Researcher: The target is a carboxypeptidase regulatory-like domain-containing protein from an Acidobacteriota bacterium: MVAGQPPATMLFQGMKTLRFFLLAFSLTTSFAQTKPEVTISPAKVQHSGHVDLRGTGFTPKANVYSHLRRPDGTEFPVLSMMTNDRGEFTHDIDTLILSAGTYEVWVVDESAKTSSNVALFEVTLEQQ

The starting design is an 81-residue minibinder: MKTYYVKLYYLLPGEEEYNELPMEEYEAKSPRQAVRKAAKLLAGHPDADVAAEVWDADESIDLSKSLAFYADQAKFDKLDQ

Predicted structure:
């Protein structure tokens, strides 16, 4: 049973058996691009600020879907964004009306069936 | 005054699936004002969570660059005030 062992174990079992896995793997990787990644800058912001979410390694000229999770673990509605010819996007999040706390954001590339890393940003509590 | 494209997404209380509205054009002084104008489409859903995406609609529009807003509908109505 190859029950969830790291892929490295399968790769060391020989190239001959890998040929069949490469065919099946090729079907799954026919959608593969560079690994999609997102970054947040700045990672800490006050209410009346902005954070830039930047994405790379996505499918070019495709819709991608941005998820934002609140500090309480619930999600806002998903946004659909478009990537440019290089598989990149920029996405400025206005924090004026966001509550204080730590937010999680990640972006799904539906055409490639992949998700980016999870990026964090913190909206700091402003004193009244 | 500028022209902005705004697309709204909303989630009704107790529901797990969001709804989306078609992208629409708005004349506004700022992206926040454009979002506030667009948010009137959701006046019938005062309890919804809302996300909005905004693009500058001038000749050099770049759909890969957008602004986003997230809030309860009540906060959205007051965004530019």
């Amino acid at each position: 049973m190859v029950a969830g062992q790291p892929p490295a174990t399968m790769l060391f079992q020989g190239m001959k058996t890998l040929r069949f896995f490469l065919l099946a793997f090729s079907l799954t990787t026919s959608f593969a691009q560079t690994k999609p990644e997102v970054t947040i800058s700045p990672a800490k912001v006050q209410h009346s600020g902005h954070v830039d979410l930047r994405g790379t390694g996505f499918t070019p000229k495709a819709n991608v879907y941005s998820h934002l999770r609140r500090p309480d673990g619930t999600e806002f509605p998903v946004l659909s964004m478009m990537t440019n010819d290089r598989g990149e996007f920029t996405h400025d999040i206005d924090t004026l009306i966001l509550s204080a706390g730590t937010y999680e954001v990640w972006v799904v590339d539906e055409s490639a069936k992949t998700s980016s890393n999870v990026a964090l940003f913190e909206v700091t509590l402003e004193q009244q | 005054m500028k022209t902005y494209y705004v697309k709204l997404y909303y989630l009704l209380p107790g529901e797990e699936e969001y709804n989306e509205l078609p992208m629409e054009e708005y004349e506004a002084k700022s992206p926040r004002q454009a979002v506030r104008k667009a948010a009137k489409l959701l006046a019938g859903h005062p309890d919804a969570d809302v996300a909005a995406e905004v693009w500058d609609a001038d000749e050099s529009i770049d759909l890969s660059k957008s602004l986003a807003f997230y809030a309860d509908q009540a906060k959205f109505d007051k965004l530019d005030q």

What does the site look like?

Modeller: Binder strand 5 pairs with the target backbone at Thr90, Asp92 and Asp94. Binder Tyr70 rests against target Leu68, Phe76, Leu79 and Ile93, and helix 2 meets target Ile97. Salt bridges join binder Arg32 to target Asp94 and binder Asp49 to target Arg70. However plausible they seem, all structures and binding effects here are computed, not measured.

Researcher: Taking that binder as the template, what do Glu53→Thr, Lys65→Arg, Phe69→Glu and Tyr70→Asp do?

Modeller: The modelled interface deteriorates sharply, and the mutant cannot be placed reliably. Possibly Asp70 puts charge into the hydrophobic patch that tyrosine covered, while Glu69 repels target Asp94.

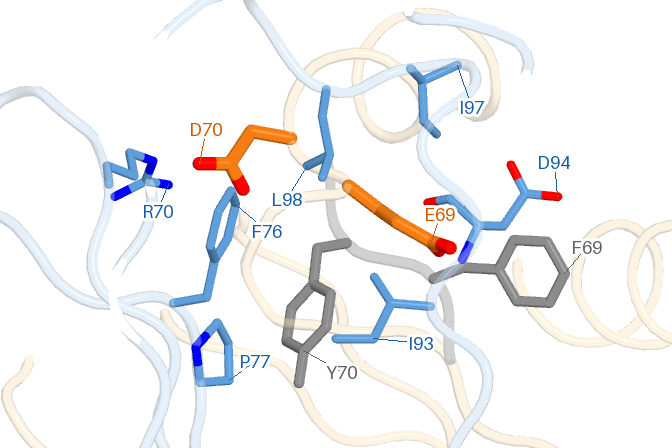
Tyr70→Asp and Phe69→Glu laid onto the earlier pose near target Phe76, Ile93 and Asp94, with old side chains gray, new ones orange and target residues blue. These views use one predicted model apiece and draw its polar contacts as dashes; some don't hold up in repeat predictions, and the text doesn't count them.

Researcher: And Leu11→Phe, Tyr18→Val, Ala71→Leu and Lys75→Arg?

Modeller: Predicted binding is reduced. Arg75 gains a hydrogen bond to the target's Leu96 backbone, and Phe11 reaches target Phe76 and Pro77. However, the smaller Val18 loses target Val78, and binder Phe76 leaves target Ile97. Those losses may outweigh the gains.

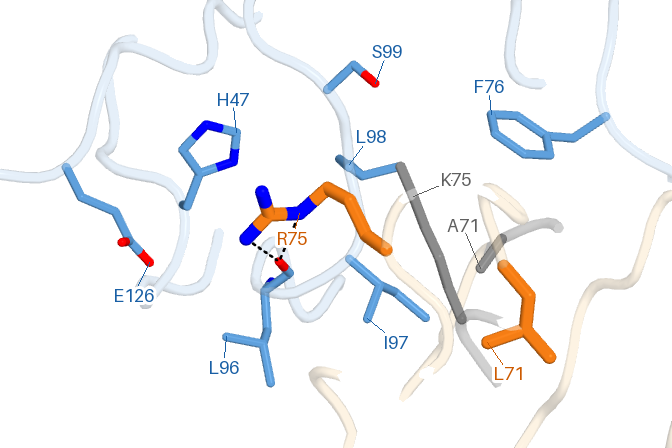
Lys75→Arg and Ala71→Leu near target His47, Leu96, Ile97 and Ser99.

Researcher: What about Tyr10→Met with Ala71→Phe?

Modeller: This is a poorer predicted binder. Position 10 only grazes target Pro77 either way. Phe71 keeps alanine's contact with target Ile97, but binder Phe76 again loses its own, suggesting that bulk at 71 crowds this corner.

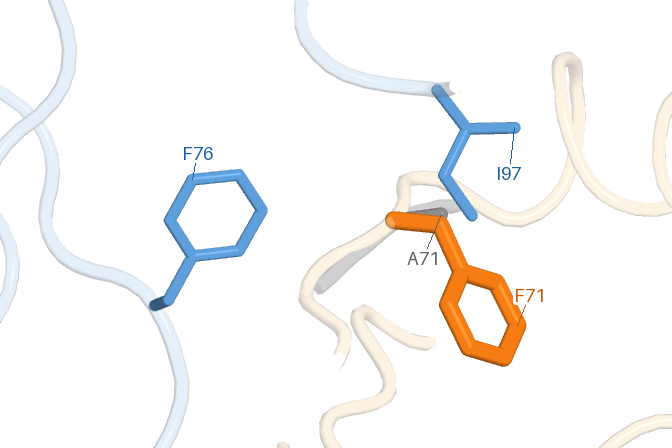
Ala71→Phe beside target Phe76 and Ile97.

Researcher: How do Arg32→Phe, Asp49→Leu, Leu63→Gly and Ala68→Lys fare?

Modeller: They are expected to reduce affinity greatly. Both salt bridges disappear, and Gly63 gives up most of leucine's contact with target Met82. Lys68 reaches target Leu79 and the Ser80 backbone, apparently too little to compensate.

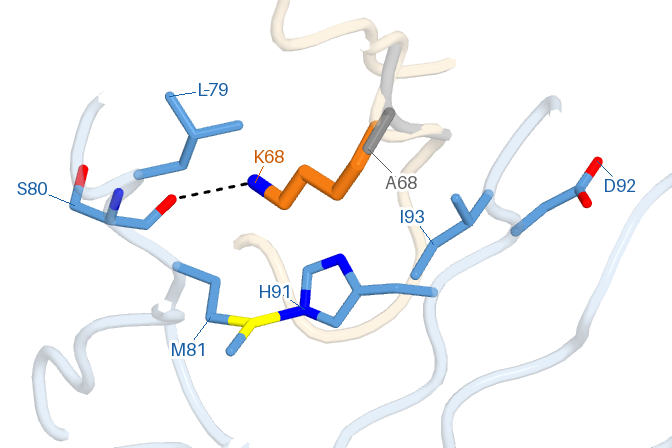
Ala68→Lys near target Leu79, Ser80 and His91.

Researcher: What happens with Asp72→Asn and Lys75→Asp?

Modeller: The modelled interface improves, and this mutant becomes the template. The contacts do not explain why: Asn72 loses a marginal approach to target Arg70, and Asp75 touches target Ile97 less than lysine did.

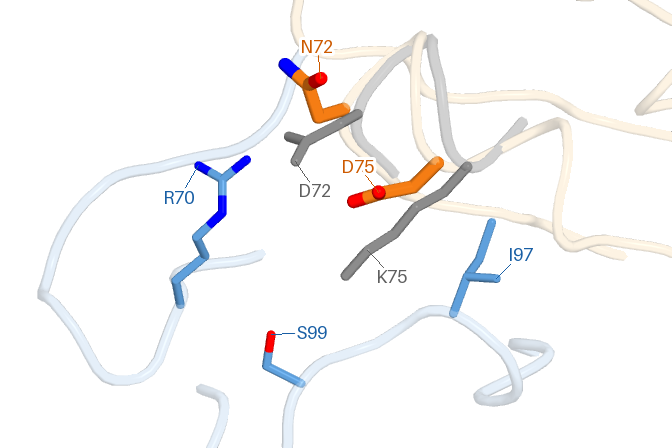
Lys75→Asp and Asp72→Asn near target Arg70, Ile97 and Ser99.

Researcher: On that template, what about Arg32→Asn and Ala71→Leu?

Modeller: The pair is predicted to diminish binding severely. Short, neutral Asn32 loses the salt bridge to target Asp94 and scarcely reaches target Leu96. The larger residue at 71 again accompanies binder Phe76 leaving target Ile97, so both changes may contribute.

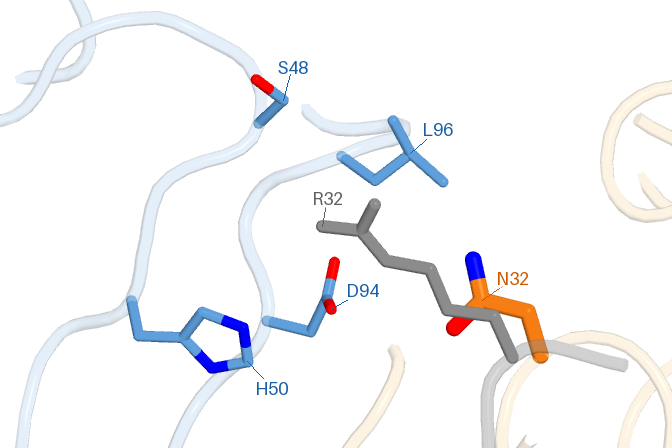
Arg32→Asn near target Asp94 and Leu96.

Researcher: And Tyr10→Trp, Tyr18→Trp, Lys65→Asn and Lys78→Phe?

Modeller: Predicted binding is reduced. Trp18 meets target Pro77 and Val78 just as tyrosine did, while positions 10 and 65 stay peripheral. Phe78 gains target Ile97 as binder Phe76 loses it, so the extra aromatic bulk seems to add little.

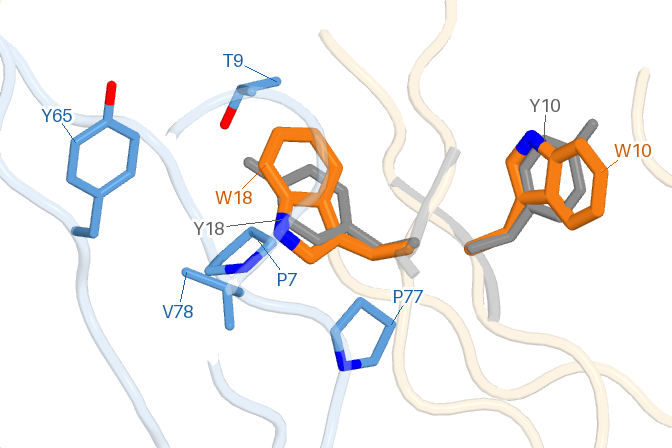
Tyr18→Trp and Tyr10→Trp near target Pro77 and Val78.

Researcher: What comes of Glu53→Gln, Ser66→Val, Ala68→Gln and Tyr70→Phe?

Modeller: Predicted binding is essentially unchanged, so the template stays. Gln53 adds a hydrogen bond to the target's Ser80 backbone and Gln68 reaches target Leu79, but Val66 loses serine's hydrogen bond to target His91. These may cancel. Phe70 keeps tyrosine's hydrophobic partners, suggesting the hydroxyl is dispensable.

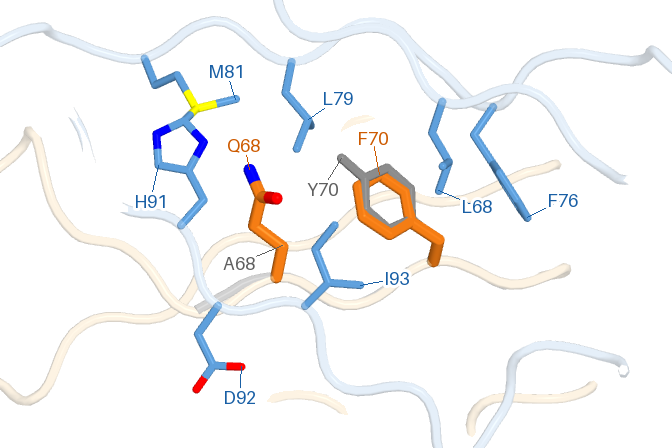
Tyr70→Phe and Ala68→Gln among target Leu68, Phe76, Leu79, His91 and Ile93.

Researcher: How about Leu11→Ile and Phe76→Met?

Modeller: The modelled interface holds about level. Ile11 sits closer against target Pro77. Met76 lets go of target Ile97 while binder Lys78 picks it up, so binder Phe76's contact appears replaceable, and its loss alone may not explain the earlier setbacks.

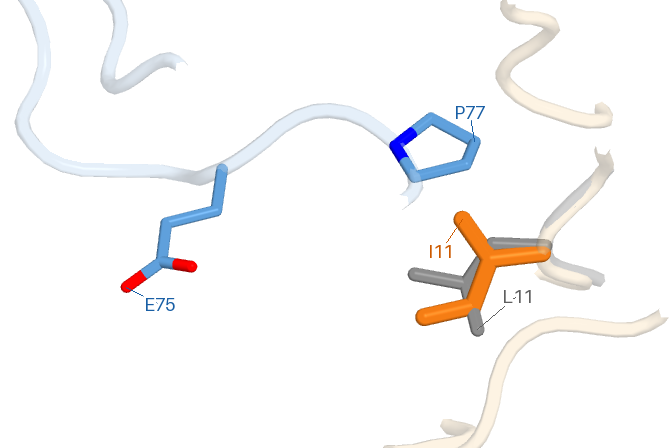
Leu11→Ile beside target Glu75 and Pro77.

Researcher: What of Tyr9→Phe, Glu53→Phe, Ser64→Thr and Phe69→Arg?

Modeller: This is a far poorer predicted binder, with no dependable bound arrangement. Phe9 lacks the hydroxyl for tyrosine's hydrogen bond to the target's Ser80 backbone, and branched Thr64 might disturb the loop lying along target Thr83, Asn84 and Phe89. No single cause can be identified.

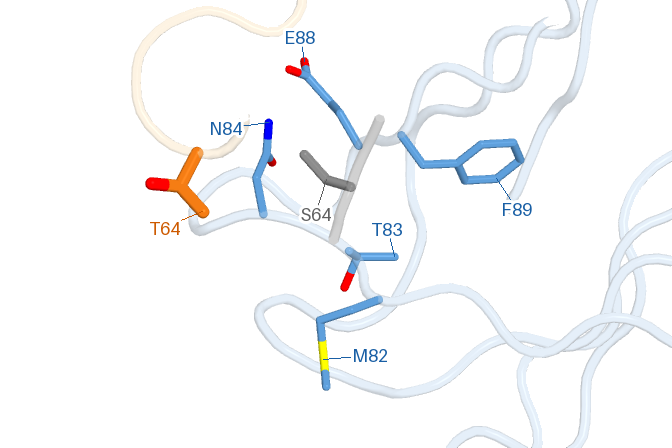
Ser64→Thr laid onto the earlier pose near target Thr83, Asn84 and Phe89.

Researcher: And Ser64→Glu, Ala68→Val, Phe69→Val and Leu79→Phe?

Modeller: The modelled interface deteriorates markedly. Glu64 loses serine's backbone hydrogen bond to target Met82, and Val69 retains little of the ring's contact with target Asp94. Val68 gains target Leu79, while binder Phe79 keeps leucine's partners, target Leu96 and Ile97. Weaker support along the paired strand is one possible cause.

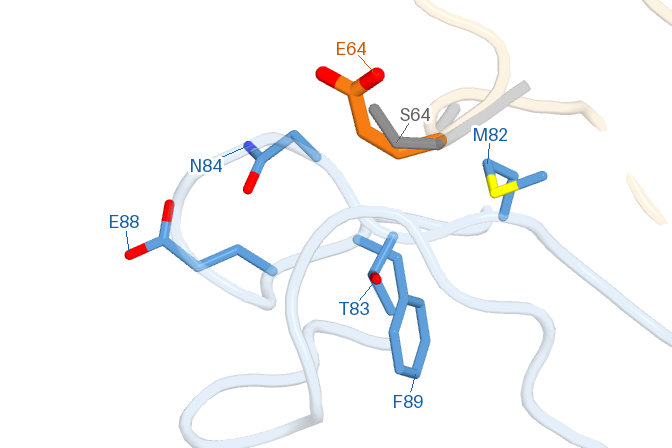
Ser64→Glu near target Met82, Asn84 and Phe89.

Researcher: What if His45→Leu accompanies Ser66→Val, Ala68→Gln and Tyr70→Phe?

Modeller: That is expected to reduce affinity. Gln68 adds target Leu79, Ile93 and a hydrogen bond to His91, while Val66 loses its own bond to that histidine. Position 45 stays clear of the target. The earlier, neutral mutant differed only in having Gln53 and His45, so either the missing Gln53 bond or an effect of Leu45 within the binder could matter.

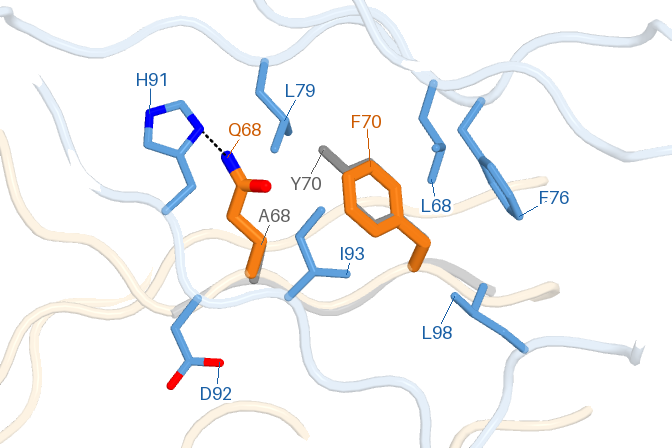
Tyr70→Phe and Ala68→Gln near target Phe76, Leu79, His91 and Ile93.

Researcher: How do Tyr9→Met, Asp49→Met, Leu63→Tyr and Ala68→Tyr fare?

Modeller: Predicted binding is greatly reduced. Met49 still touches target Arg70 but cannot form a salt bridge, and Met9 loses target Ser80. Tyr63 drops the backbone hydrogen bond to target Met82, while Tyr68 adds target Leu79. The lost polar contacts, particularly the charge pair, plausibly account for the decline.

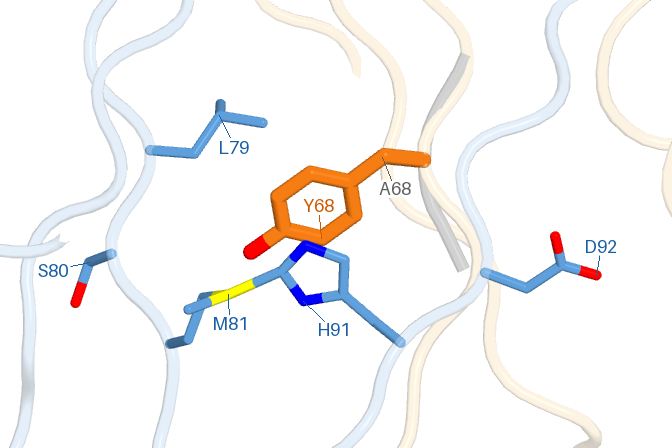
Ala68→Tyr near target Leu79 and His91, with the old binder laid onto the new pose.

Researcher: What about Leu63→Pro, Ala68→Gln, Tyr70→Phe and Ala74→Glu?

Modeller: These are predicted to boost binding, and the mutant becomes the template. Gln68 extends to target Leu79 and Ile93 and hydrogen-bonds to His91, this time with binder Ser66 retained. Phe70 covers the same patch, and Glu74 makes no lasting contact. Pro63 still touches target Met82 and may stiffen the loop, though backbone bonds from 63 to Met82 and from 66 to target Thr90 disappear. No change earns the credit alone.

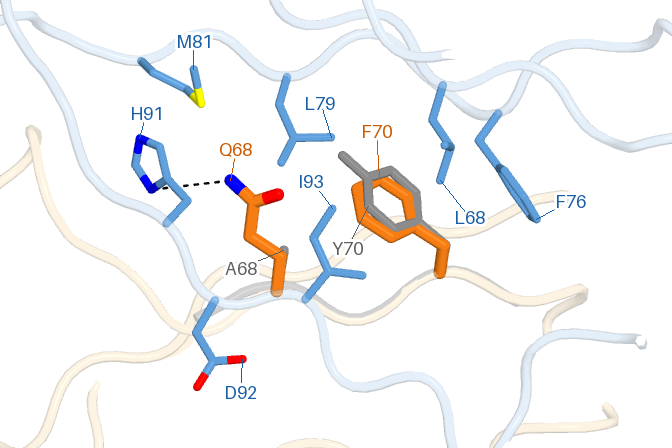
Tyr70→Phe and Ala68→Gln against target Leu68, Phe76, Leu79, His91 and Ile93.

Researcher: From there, what do Ser64→Asp and Ala71→Gly do?

Modeller: Predicted binding stays about the same, and neither is kept. Asp64 adds a hydrogen bond to target Asn84, while Gly71 loses most of alanine's contact with target Ile97, which binder Asp75 now meets.

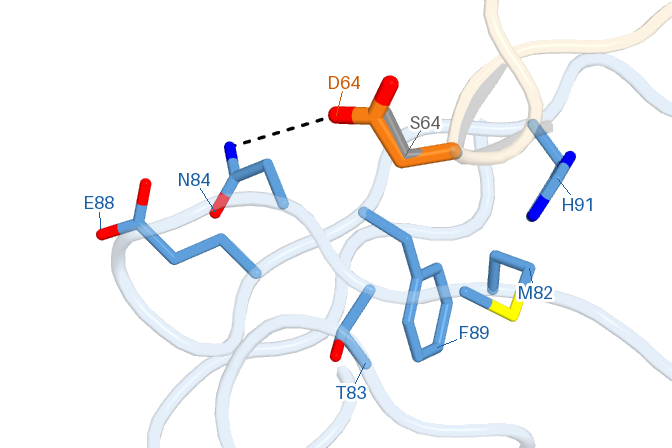
Ser64→Asp beside target Thr83, Asn84 and Phe89.

Researcher: And Glu53→Met, Ser64→Asp, Leu67→His and Asn72→Lys?

Modeller: Together they are expected to enhance affinity, giving a new template. Hydrophobic Met53 spans target Leu79 and Met81, where glutamate met only the leucine. Asp64 hydrogen-bonds to target Asn84, and His67 replaces leucine's simple contact with a hydrogen bond to target Asp92. These better chemical matches seem to outweigh any repulsion between Lys72 and target Arg70.

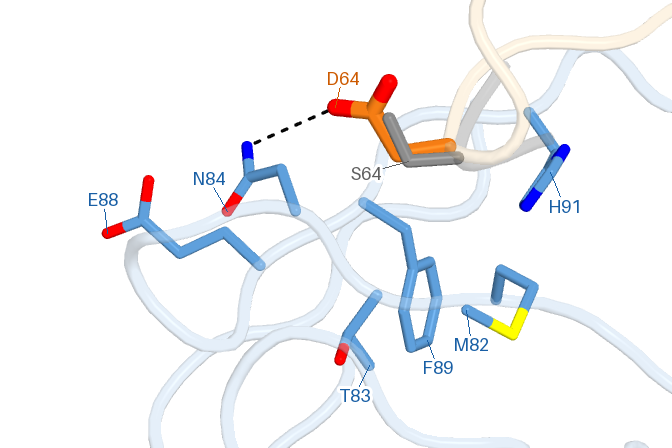
Ser64→Asp near target Asn84, Phe89 and His91.

Researcher: What happens with Ala71→Gly and Asp75→Gln?

Modeller: The modelled interface is much the same, so the template stands. Gly71 again loosens the contact with target Ile97, while Gln75 leans against that residue and hydrogen-bonds to its backbone, perhaps an even trade.

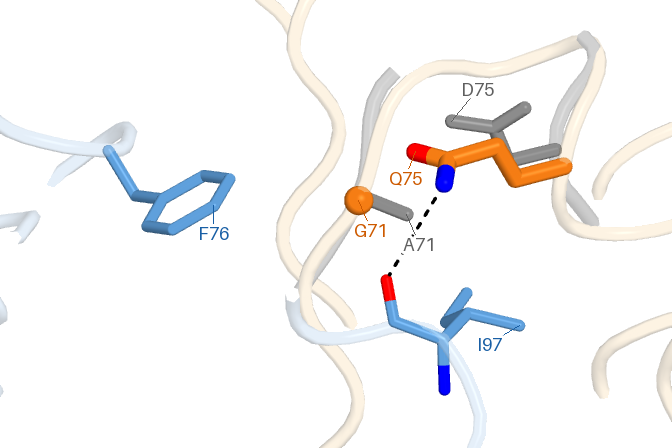
Ala71→Gly and Asp75→Gln near target Phe76 and Ile97.

Researcher: Which design is best overall?

Modeller: The current template is a far better predicted binder than the start, with a confidently modelled interface. It carries Met53, Pro63, Asp64, His67, Gln68, Phe70, Lys72, Glu74 and Asp75.

Its sequence is: MKTYYVKLYYLLPGEEEYNELPMEEYEAKSPRQAVRKAAKLLAGHPDADVAAMVWDADESIDPDKSHQFFAKQEDFDKLDQ

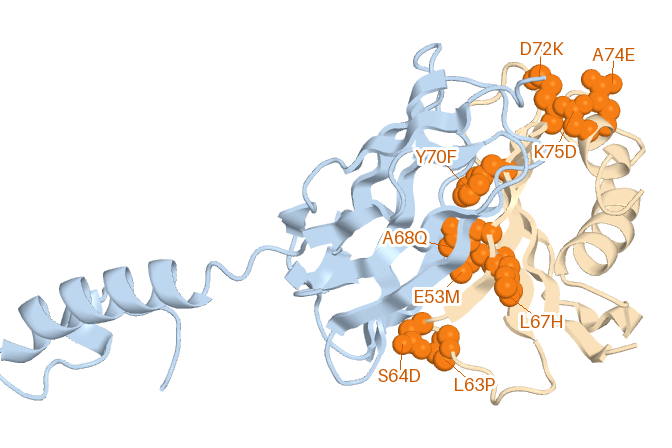
The final complex, with the target pale blue, the binder pale orange and side chains that differ from the start as orange spheres.

Researcher: So what does this target want from a binder?

Modeller: The predictions favor a strand paired along target residues 90 to 94, with an aromatic ring at binder position 70 covering target Leu68, Phe76, Leu79 and Ile93. They favor keeping binder Arg32 opposite target Asp94 and binder Asp49 opposite target Arg70. Every mutant lacking either salt bridge, or replacing binder Tyr9 or Phe69, is a much poorer predicted binder, although other changes always come along.

Around the strand, the favored combination is polar: binder Asp64 facing target Asn84, Ser66 and Gln68 facing target His91, and His67 facing target Asp92. Nonpolar contacts flank it, with binder Met53 on target Leu79 and Met81, and binder Tyr18 on target Pro77 and Val78. Binder position 71, beside target Ile97, appears best kept small, as alanine or glycine. The predictions argue against bulk there, charge at binder position 70, and trading either salt bridge for a neutral side chain.